# Mutational analysis of a minibinder against Peptidase E

Target, Peptidase E: MGKIIAIGGGELKDLDTFSIDSEIVKLTGKKNPKALFIPTASSDAEGYCETFRQIYGDKLGCNIDVLKLVNETPSKEEIKGKILGSDLIYVGGGNTKTMLEIWKKYGVDKLLSQAYEKGIVLSGLSAGAICWFKYGCSDSPRFNDPKDKSVIRINGLGIVNLTLSPHHIREEYRDQGLVKIMKTTPGVGIGLDDNCALEIVDGTYRFIRSKENVGAKKVFYKNDKPICNKVEAGNDFFPINNLIKKNN

Starting binder: MREFYPNLSDEQLAEMERAERRVAAALEAGEDPVSVLRGNDITRDAAEGQVEQLRKIIRRKRRRR

Predicted complex (target, then binder):
């Protein structure tokens, strides 16, 4: 049983999520864990890789590695070694749809599911939060047209049986988009504010935050009506099935 | 553009070419090129990195003319 920290948003360079990043490192139980950055969603943006090295390496003491799949063609053996040999994996933000297509081509999706089963700490922000779940709400259409404010449902890896939507505090269209998507989507949706994360450890969950006055929303349909409840951040863990079930 | 992004599909590469044109237009207008790539799923950190790479591509195209 594995560990996931899915972050709704925030800027790594600005230390917006630093206390959450510290928790990701702490979950490894190691002094100097091997941290794998996967920047596929940003097309392997080098400046983003350097930002990750500065925060997770210099500030948090991790040994940094990077898996580049857009600009490089590593062997299957190299991909497997990097993913399954890491102590934590952090997936960067960007174009969620493109990232998942490339991952499927190179079998990265299956290796990440294996990493979960081995207890490697999985994490990420935005696209990297969405990818661990059965469904997600993505603004991938904006990469074609910056004025396209539509949010689409996308199939993630399905490690967690929830729909995940990031960036909720900043944009009202995210709330409306999640409600609309959940009308035709089975189960429960979770809207995460920037600076808020869903932490899943060994079949239990909590919500943690790096800033005041942020949180999450639980959205599902019952009797053809949307139910939308705030979920509070806290220190206590609860069984994940309490979150997955359509209840208050 | 393929030489910089060998593993993108044709559709994905066309998307990156549109992004490059937006960045080039912003640079020509004296506007912030990072802002034309930012969306909610793409962070400022990621967009800055993409702009850096696109500037290199734009410079190479101008030298070849």
């Amino acid at each position: 049983m594995g560990k996931i920290i899915a972050i709704g948003g925030g800027e790594l360079k600005d230390l917006d999520t630093f206390s959450i990043d510290s928790e990701i490192v702490k979950l490894t139980g190691k002094k100097n864990p091997k941290a794998l950055f996967i920047p596929t969603a940003s097309s392997d943006a080098e400046g983003y890789c350097e930002t990750f090295r500065q925060i997770y390496g210099d500030k948090l003491g991790c040994n940094i590695d990077v898996l580049k799949l857009v600009n490089e063609t590593p062997s299957k053996e190299e991909i497997k070694g990097k993913i399954l040999g890491s102590d934590l994996i952090y997936v960067g933000g960007g174009n969620t749809k493109t990232m998942l297509e490339i991952w499927k081509k190179y079998g990265v999706d299956k290796l990440l599911s294996q990493a979960y089963e081995k207890g490697i700490v999985l994490s990420g922000l935005s696209a990297g939060a969405i990818c661990w779940f059965k469904y997600g709400c993505s603004d991938s259409p904006r990469f074609n047209d910056p004025k396209d404010k539509s949010v689409i449902r996308i199939n993630g890896l399905g490690i967690v049986n929830l729909t995940l939507s990031p960036h909720h505090i900043r944009e009202e269209y995210r709330d409306q988009g999640l409600v609309k998507i959940m009308k035709t989507t089975p189960g429960v949706g979770i809207g995460l504010d920037d600076n808020c994360a869903l932490e899943i450890v060994d079949g239990t969950y909590r919500f943690i935050r790096s800033k005041e006055n942020v949180g999450a929303k639980k959205v599902f349909y019952k009797n053809d009506k949307p139910i939308c409840n705030k979920v509070e951040a806290g220190n206590d863990f609860f069984p994940i099935n309490n979150l997955i079930k359509k209840n208050n | 553009m393929r030489e910089f992004y060998p593993n993108l599909s044709d559709e994905q590469l066309a998307e990156m070419e549109r992004a490059e044109r937006r960045v080039a237009a912003a640079l020509e207008a004296g506007e912030d090129p990072v802002s034309v790539l930012r969306g909610n799923d793409i962070t400022r950190d990621a967009a800055e990195g993409q702009v850096e790479q696109l500037r290199k591509i734009i410079r190479r195209k101008r030298r070849r003319r």

All structures and outcomes were computed, with each design judged by a score of its predicted interface rather than by experiment.

## Binder helix 1 and the approach to helix 3

The first design changed binder glutamate 15 to phenylalanine in helix 1, where the glutamate lay against target Phe143 and Asn144. The mutation was predicted to impair binding, and the starting sequence remained the parent, the best design so far. The ring kept only the contact with target Asn144, so the added hydrophobic surface apparently found no partner in the neighbouring aromatic residue.

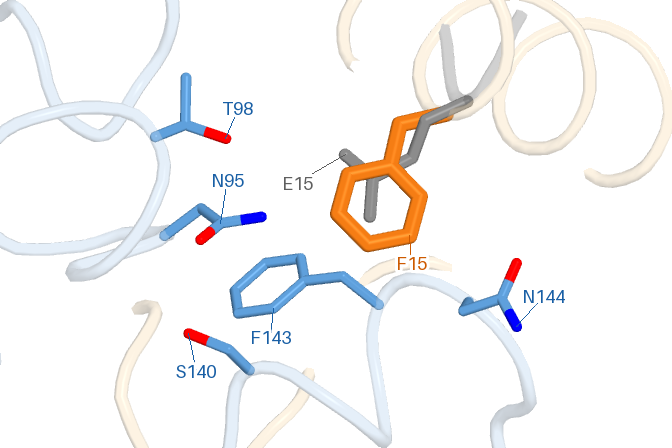
Binder glutamate 15 to phenylalanine, with the old side chain in gray, the new one in orange and target residues, including Phe143 and Asn144, in blue. Here and below, any dashes link polar atoms that lie close in one sampled model; the discussion ignores those that don't recur across predictions.

The next design combined leucine 8 to tryptophan, methionine 16 to lysine, isoleucine 42 to alanine and aspartate 45 to glutamate. The first three had touched target Val70, Ser43 (faintly) and Gly94, respectively, while binder Asp45 hydrogen-bonded to the backbone of target Leu12 and Lys13. The combination was inferior by the score. Binder Trp8 and Lys16 gained contacts, but Ala42 barely reached the target, and Glu45 traded its backbone partners for target Thr51. These losses may have outweighed the gains.

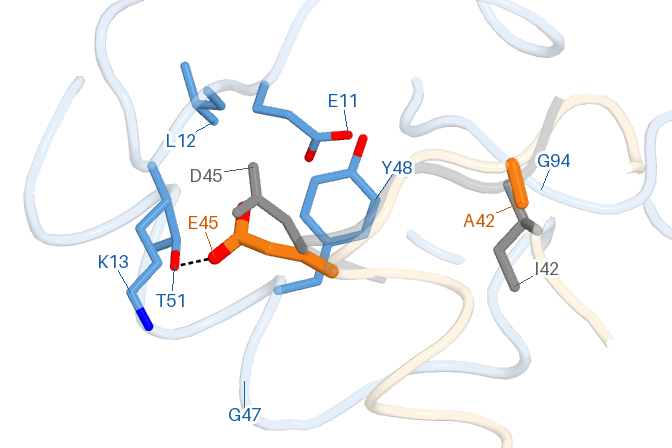
Aspartate 45 to glutamate and isoleucine 42 to alanine, with target Leu12, Lys13, Thr51 and Gly94.

Tyrosine 5 to phenylalanine, isoleucine 42 to methionine, threonine 43 to aspartate and glutamate 48 to arginine were introduced together. The old residues had contacted, in order, target Ser43 and Val70, Gly94, Leu125, and Lys13. This set was predicted to improve binding and became the parent. Binder Phe5 kept the tyrosine's contacts, Met42 additionally reached target Phe143, and binder Asp43 hydrogen-bonded to target His167. The additions plausibly offset a lost salt bridge to target Lys13, although no mutation could be credited individually.

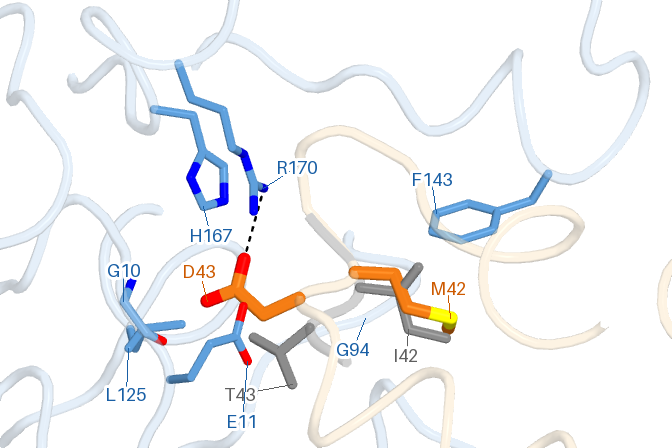
Threonine 43 to aspartate and isoleucine 42 to methionine, with target Gly94, Leu125, Phe143 and His167.

In the new parent, aspartate 45 to tyrosine replaced the helix 3 residue that bonded to the backbone of target Leu12 and Lys13. The change was expected to hurt substantially. The tyrosine rested on target Lys13 but made neither bond. A short carboxylate is well suited to accepting hydrogen bonds from backbone amides, and a bulky phenol probably could not reproduce that geometry.

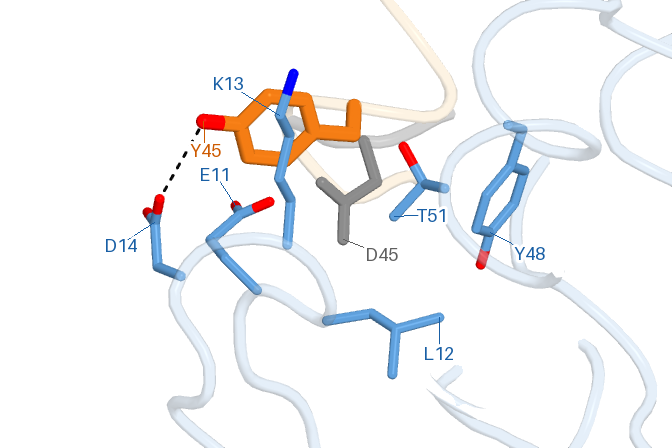
Aspartate 45 to tyrosine, with target Glu11, Leu12, Lys13 and Tyr48.

Glutamate 15 to threonine shortened a side chain that, in this parent, leaned on target Asn144. The design was inferior by the score. Threonine touched target Phe143 and hydrogen-bonded to Asn144, so its contacts did not explain the result. The modest helix propensity of a β-branched residue may have contributed.

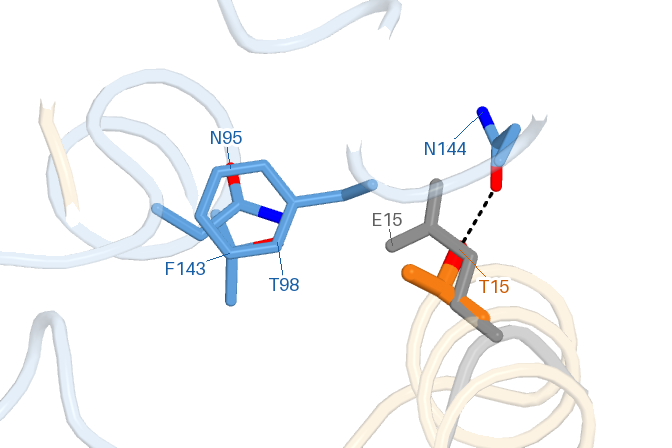
Glutamate 15 to threonine, with target Phe143 and Asn144.

## The central binder loop and helix 3

One design carried aspartate 41 to glutamate, aspartate 43 to glutamate, alanine 46 to isoleucine and glutamate 52 to phenylalanine. Binder Asp41 had held a network that included hydrogen bonds to target Gly94, Thr96 and Ser138 and a salt bridge to Arg174. The others had met target His167, Tyr48 and, marginally, Gly47. Together the mutations were predicted to impair binding. Binder Glu41 left its network for target Arg170 and Tyr173, while binder Glu43 formed a salt bridge to target Arg170. The original site may have been too tight for an extra methylene at position 41.

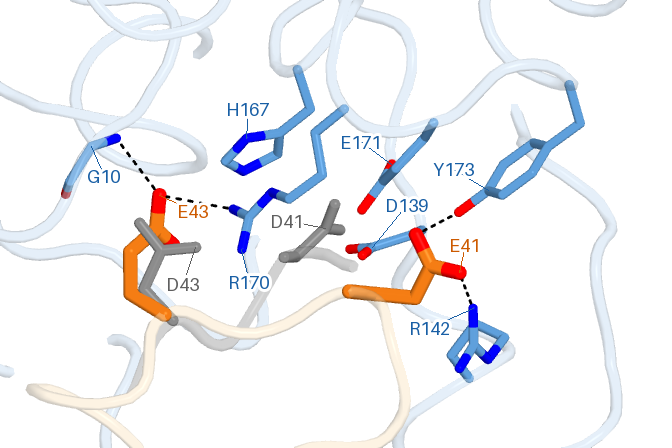
Aspartates 41 and 43 to glutamate, with target Asp139, Arg170 and Tyr173 and the old binder laid onto the new pose.

Asparagine 40 to glutamine was paired with glutamate 52 to asparagine. Binder Asn40 had rested on target Asp139, whereas binder Glu52 only grazed target Gly47. The pair was expected to hurt. Binder Gln40 kept a backbone hydrogen bond to target Asp139 but shifted its packing to target Phe143, and binder Asn52 had no stable contact. Either a poorer loop fit or a less stable helix could have been responsible.

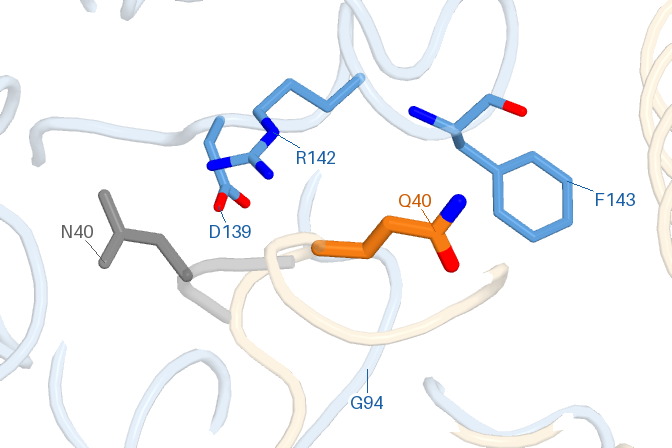
Asparagine 40 to glutamine, with target Asp139 and Phe143 and the old binder laid onto the new pose.

Aspartate 45 to tyrosine was then combined with glutamate 52 to arginine, altering the residues beside the target's Glu11 to Lys13 segment and Gly47. This design was far inferior by the score. Binder Tyr45 hydrogen-bonded to target Asp14 instead of the target backbone, and binder Arg52 stayed peripheral. The tyrosine probably accounted for much of the loss, given its large effect alone.

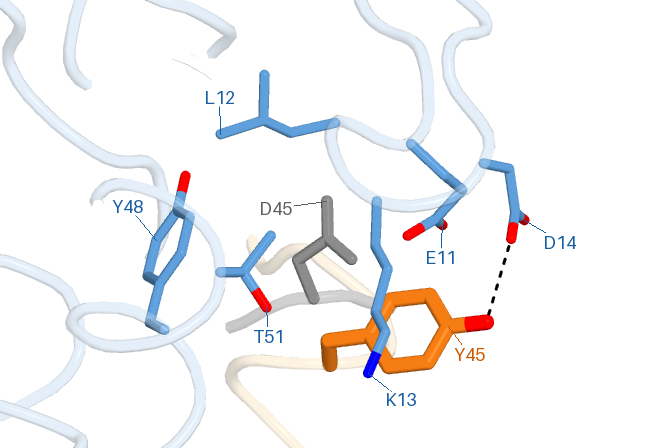
Aspartate 45 to tyrosine, with target Leu12, Lys13 and Asp14.

## The binder's N-terminal loop and helical faces

Asparagine 7 to aspartate came with glutamine 12 to leucine, aspartate 43 to threonine and glycine 49 to phenylalanine. Binder Asn7 had hydrogen-bonded to the backbone of target Leu69, Val70 and Glu72, and to Thr73 and Tyr106. Binder Gln12 and Asp43 had bonded to target Glu101 and His167, and the glycine lay near target Ala45. The set was predicted to impair binding. Although the leucine and phenylalanine added packing, only the bond to target Tyr106 survived among these. Aspartate lacks the amide that donates to backbone carbonyls, a likely handicap at position 7.

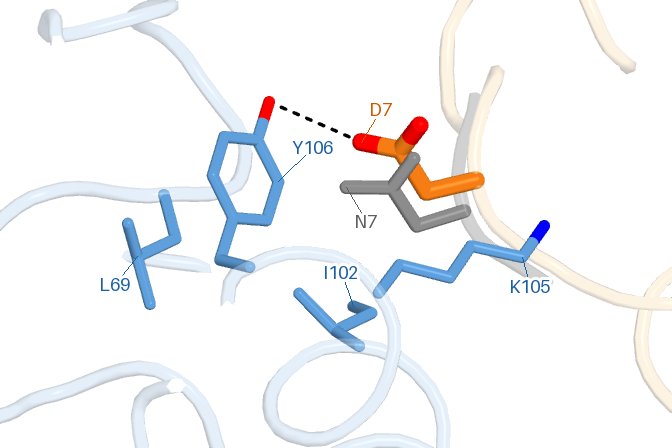
Asparagine 7 to aspartate, with target Leu69, Lys105 and Tyr106 and the old binder laid onto the new pose.

Arginine 48 to glutamine and glutamate 52 to methionine removed two charges from helix 3, one close to the like-charged target Lys13 and one skimming target Gly47. The mutations were expected to hurt. Neither replacement made appreciable contact, and binder Gln50 lost a hydrogen bond to target Ser43. Relieving the apparent repulsion brought no net benefit, for reasons the local contacts left unclear.

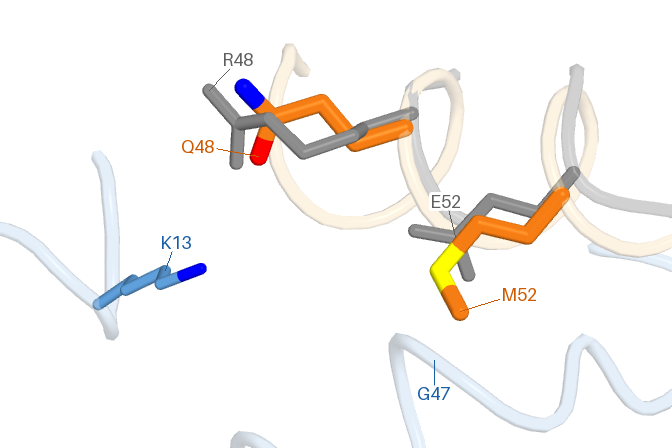
Arginine 48 to glutamine and glutamate 52 to methionine, with target Lys13 and Gly47.

Glutamate 52 to phenylalanine was also tested alone, at the interface edge near target Gly47. It was predicted to impair binding greatly. The ring only brushed target Glu46, and binder Gln50 again lost a bond to target Ser43. The contacts did not account for so large an effect, particularly as an earlier combination containing this mutation had suffered less.

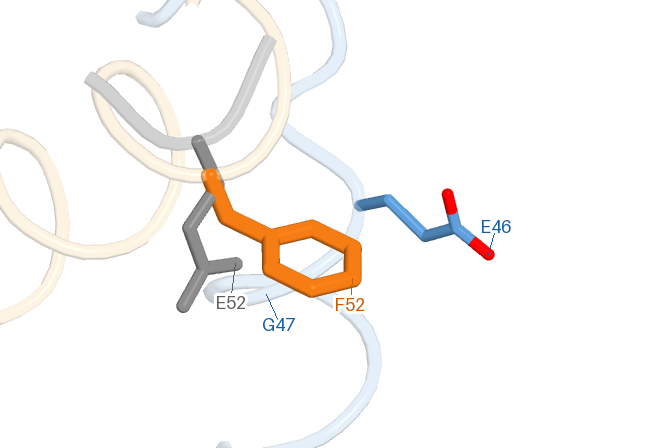
Glutamate 52 to phenylalanine, with target Glu46 and Gly47.

Aspartate 45 to valine placed a small hydrophobic residue where the parent hydrogen-bonded to target Glu11, Leu12 and Lys13. The result was inferior by the score. Valine settled against target Tyr48 and Thr51 with none of those bonds. Taken with the tyrosine and glutamate designs, this suggested that the site favored both the reach and the carboxylate of aspartate.

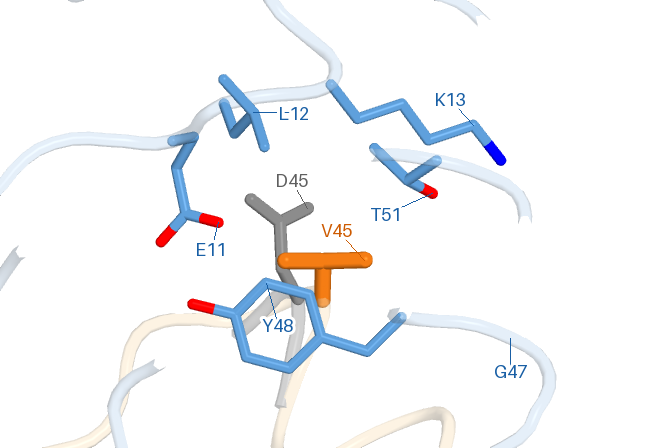
Aspartate 45 to valine, with target Leu12, Lys13, Tyr48 and Thr51.

Proline 6 to phenylalanine accompanied arginine 44 to tyrosine, aspartate 45 to isoleucine and alanine 46 to leucine. The proline had touched target Asn71, and the other three had seated helix 3 against target Glu11 to Lys13 and Tyr48. These changes were expected to hurt severely. The binder could not be placed reliably, so no new contacts could be assigned. Crowding at the start of the helix and loss of the carboxylate were plausible causes.

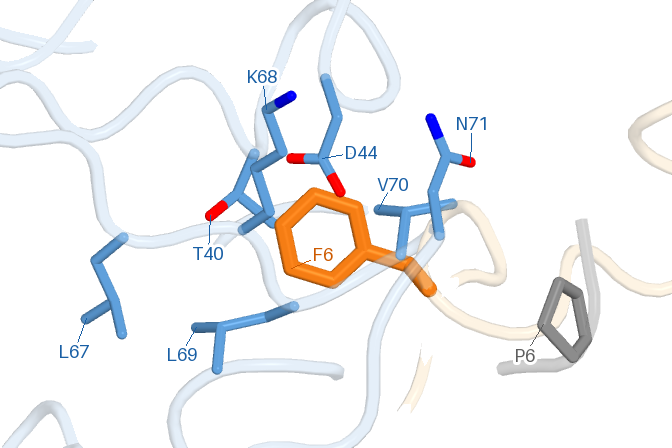
Proline 6 to phenylalanine, with target Val70 and Asn71 and the variant laid onto the parent's pose.

Another design joined leucine 8 to tyrosine, glutamine 12 to glutamate, glutamate 15 to asparagine and alanine 46 to valine. The old residues had met target Val70, Thr98 and Glu101, Asn144, and Tyr48, respectively. It was inferior to the parent by the score. Binder Tyr8 and Val46 touched more of the target, and Asn15 bonded to target Asn144, but binder Glu12 lost the bond to target Glu101. The central loop also lost backbone bonds to target Gly94 and Asp139, perhaps because the added bulk displaced it.

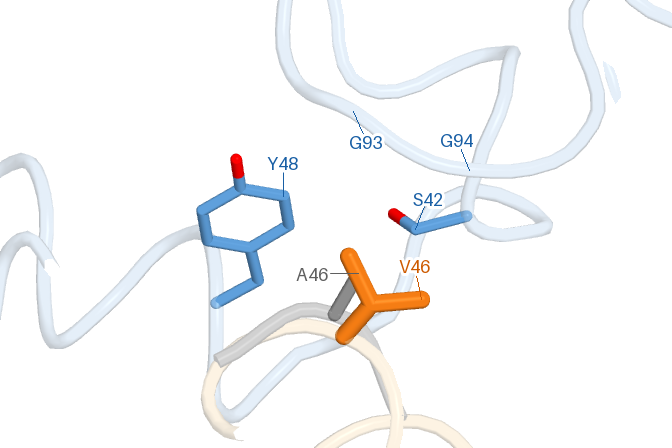
Alanine 46 to valine, with target Ser42, Tyr48, Gly93 and Gly94.

## The central loop and its flanking contacts

Asparagine 40 to glycine removed the side chain that lay against target Asp139. This mutation was predicted to improve binding and was carried forward. Binder Gly40 formed backbone-to-backbone hydrogen bonds with target Asn95, Thr96 and Asp139, while binder Asp43 exchanged target His167 for Tyr48. Glycine's small size and conformational freedom probably let the loop approach more closely, consistent with the poorer showing of the design containing glutamine here.

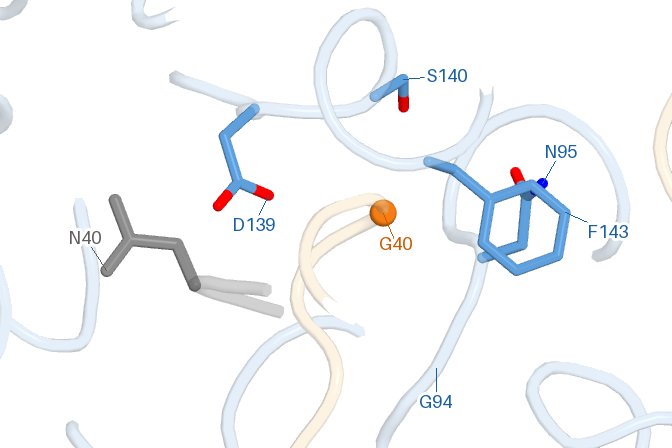
Asparagine 40 to glycine, with target Gly94, Asn95 and Asp139 and the old binder laid onto the new pose.

Proline 6 to glycine, methionine 16 to phenylalanine, glycine 49 to leucine and glutamine 53 to phenylalanine were made in this parent. The first two had touched target Asn71 and Phe143, the glycine lay near target Ala45, and the glutamine bonded to the backbone of target Ser43. The design was far inferior by the score, and its position on the target was too uncertain for contacts to be read. A looser N-terminal loop or added bulk on the helices may have contributed.

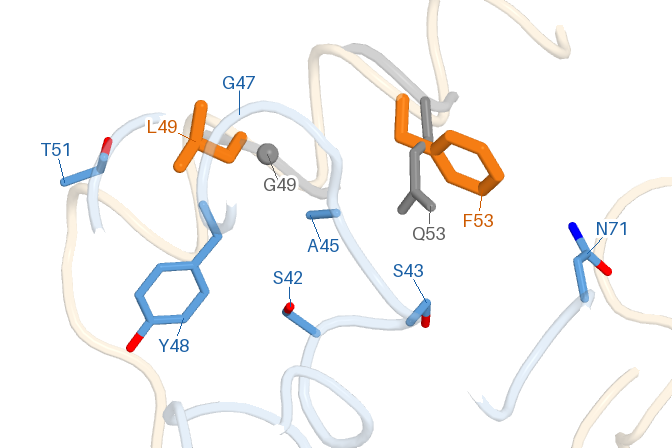
Glutamine 53 to phenylalanine and glycine 49 to leucine, with target Ser43, Ala45 and Tyr48.

Phenylalanine 5 to isoleucine was combined with arginine 38 to glycine, arginine 44 to alanine and glutamine 50 to lysine. The ring had rested on target Ser43 and Val70, the arginines had made backbone bonds to target Phe143 and Glu11, and the glutamine had bonded to target Ser42 and Ser43. The set was predicted to impair binding markedly. Binder Ala44 kept its backbone bond, but Gly38 and Lys50 made little contact and Ile5 retained only target Val70. Binder Asn7 also lost bonds to target Thr73 and Tyr106, suggesting that several patches loosened at once.

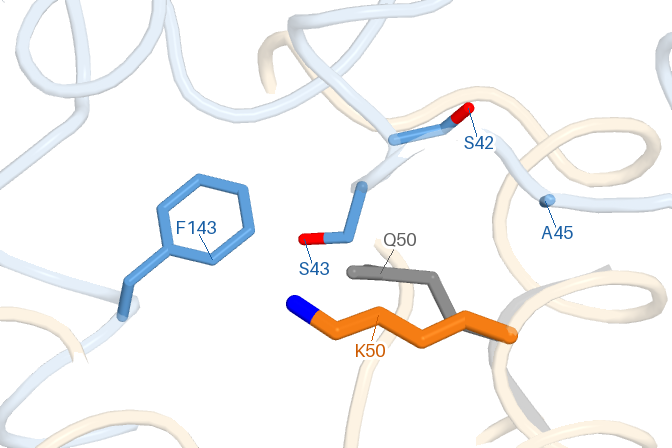
Glutamine 50 to lysine, with target Ser42, Ser43 and Ala45.

Phenylalanine 4 to tyrosine was paired with arginine 38 to glutamate. The phenylalanine had scarcely reached target Asn71, and the arginine had bonded to the backbone of target Phe143 while lying near the positively charged target Arg142. The pair was expected to help and was retained. Binder Tyr4 stayed marginal, and binder Gly40 gained bonds to target His167 and Glu171 while losing those to Asn95 and Asp139. Relief of repulsion from target Arg142 was possible, but binder Glu38 now lay near the like-charged target Glu11, leaving the explanation uncertain.

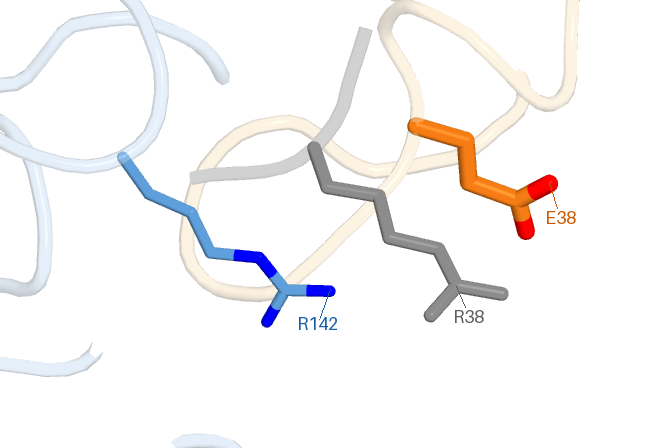
Arginine 38 to glutamate, with target Arg142.

## The whole interface

This last design was the best overall and far superior to the start by the score, with a confidently predicted interface. It differed from the start at binder Tyr4, Phe5, Glu38, Gly40, Met42, Asp43 and Arg48.

Final binder: MREYFPNLSDEQLAEMERAERRVAAALEAGEDPVSVLEGGDMDRDAARGQVEQLRKIIRRKRRRR

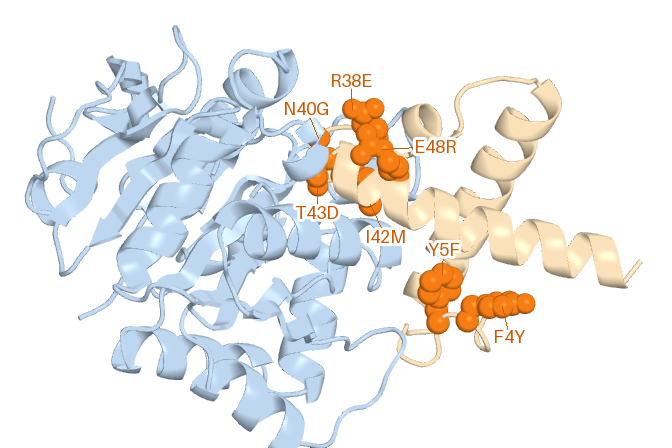
The final complex, with the target in pale blue, the binder in pale orange and side chains that differ from the start as orange spheres.

The predictions favored short, precisely placed polar side chains. The clearest case was binder Asp45, facing the target backbone around Leu12. Contacts and combined mutations also supported binder Asp41, facing target Thr96, Ser138 and Arg174, and binder Asn7, along target Leu69 to Thr73. Glycine was preferred at binder position 40, where the main chain made the hydrogen bonds.

Around these anchors, the favored design kept the amides of binder Gln50 and Gln53 near target Ser43, and that of binder Gln12 at target Glu101. Moderate hydrophobic side chains supplied the packing, with binder Phe5 and Leu8 on target Val70 and binder Met16 and Met42 on target Phe143.

The predictions disfavored replacing or lengthening the anchoring aspartates, as well as every tested replacement of binder Glu15 or Glu52. Designs that enlarged binder Ala46 or Gly49 also fared worse, although always alongside other mutations. Added bulk repeatedly failed to compensate for lost hydrogen bonds to the target backbone.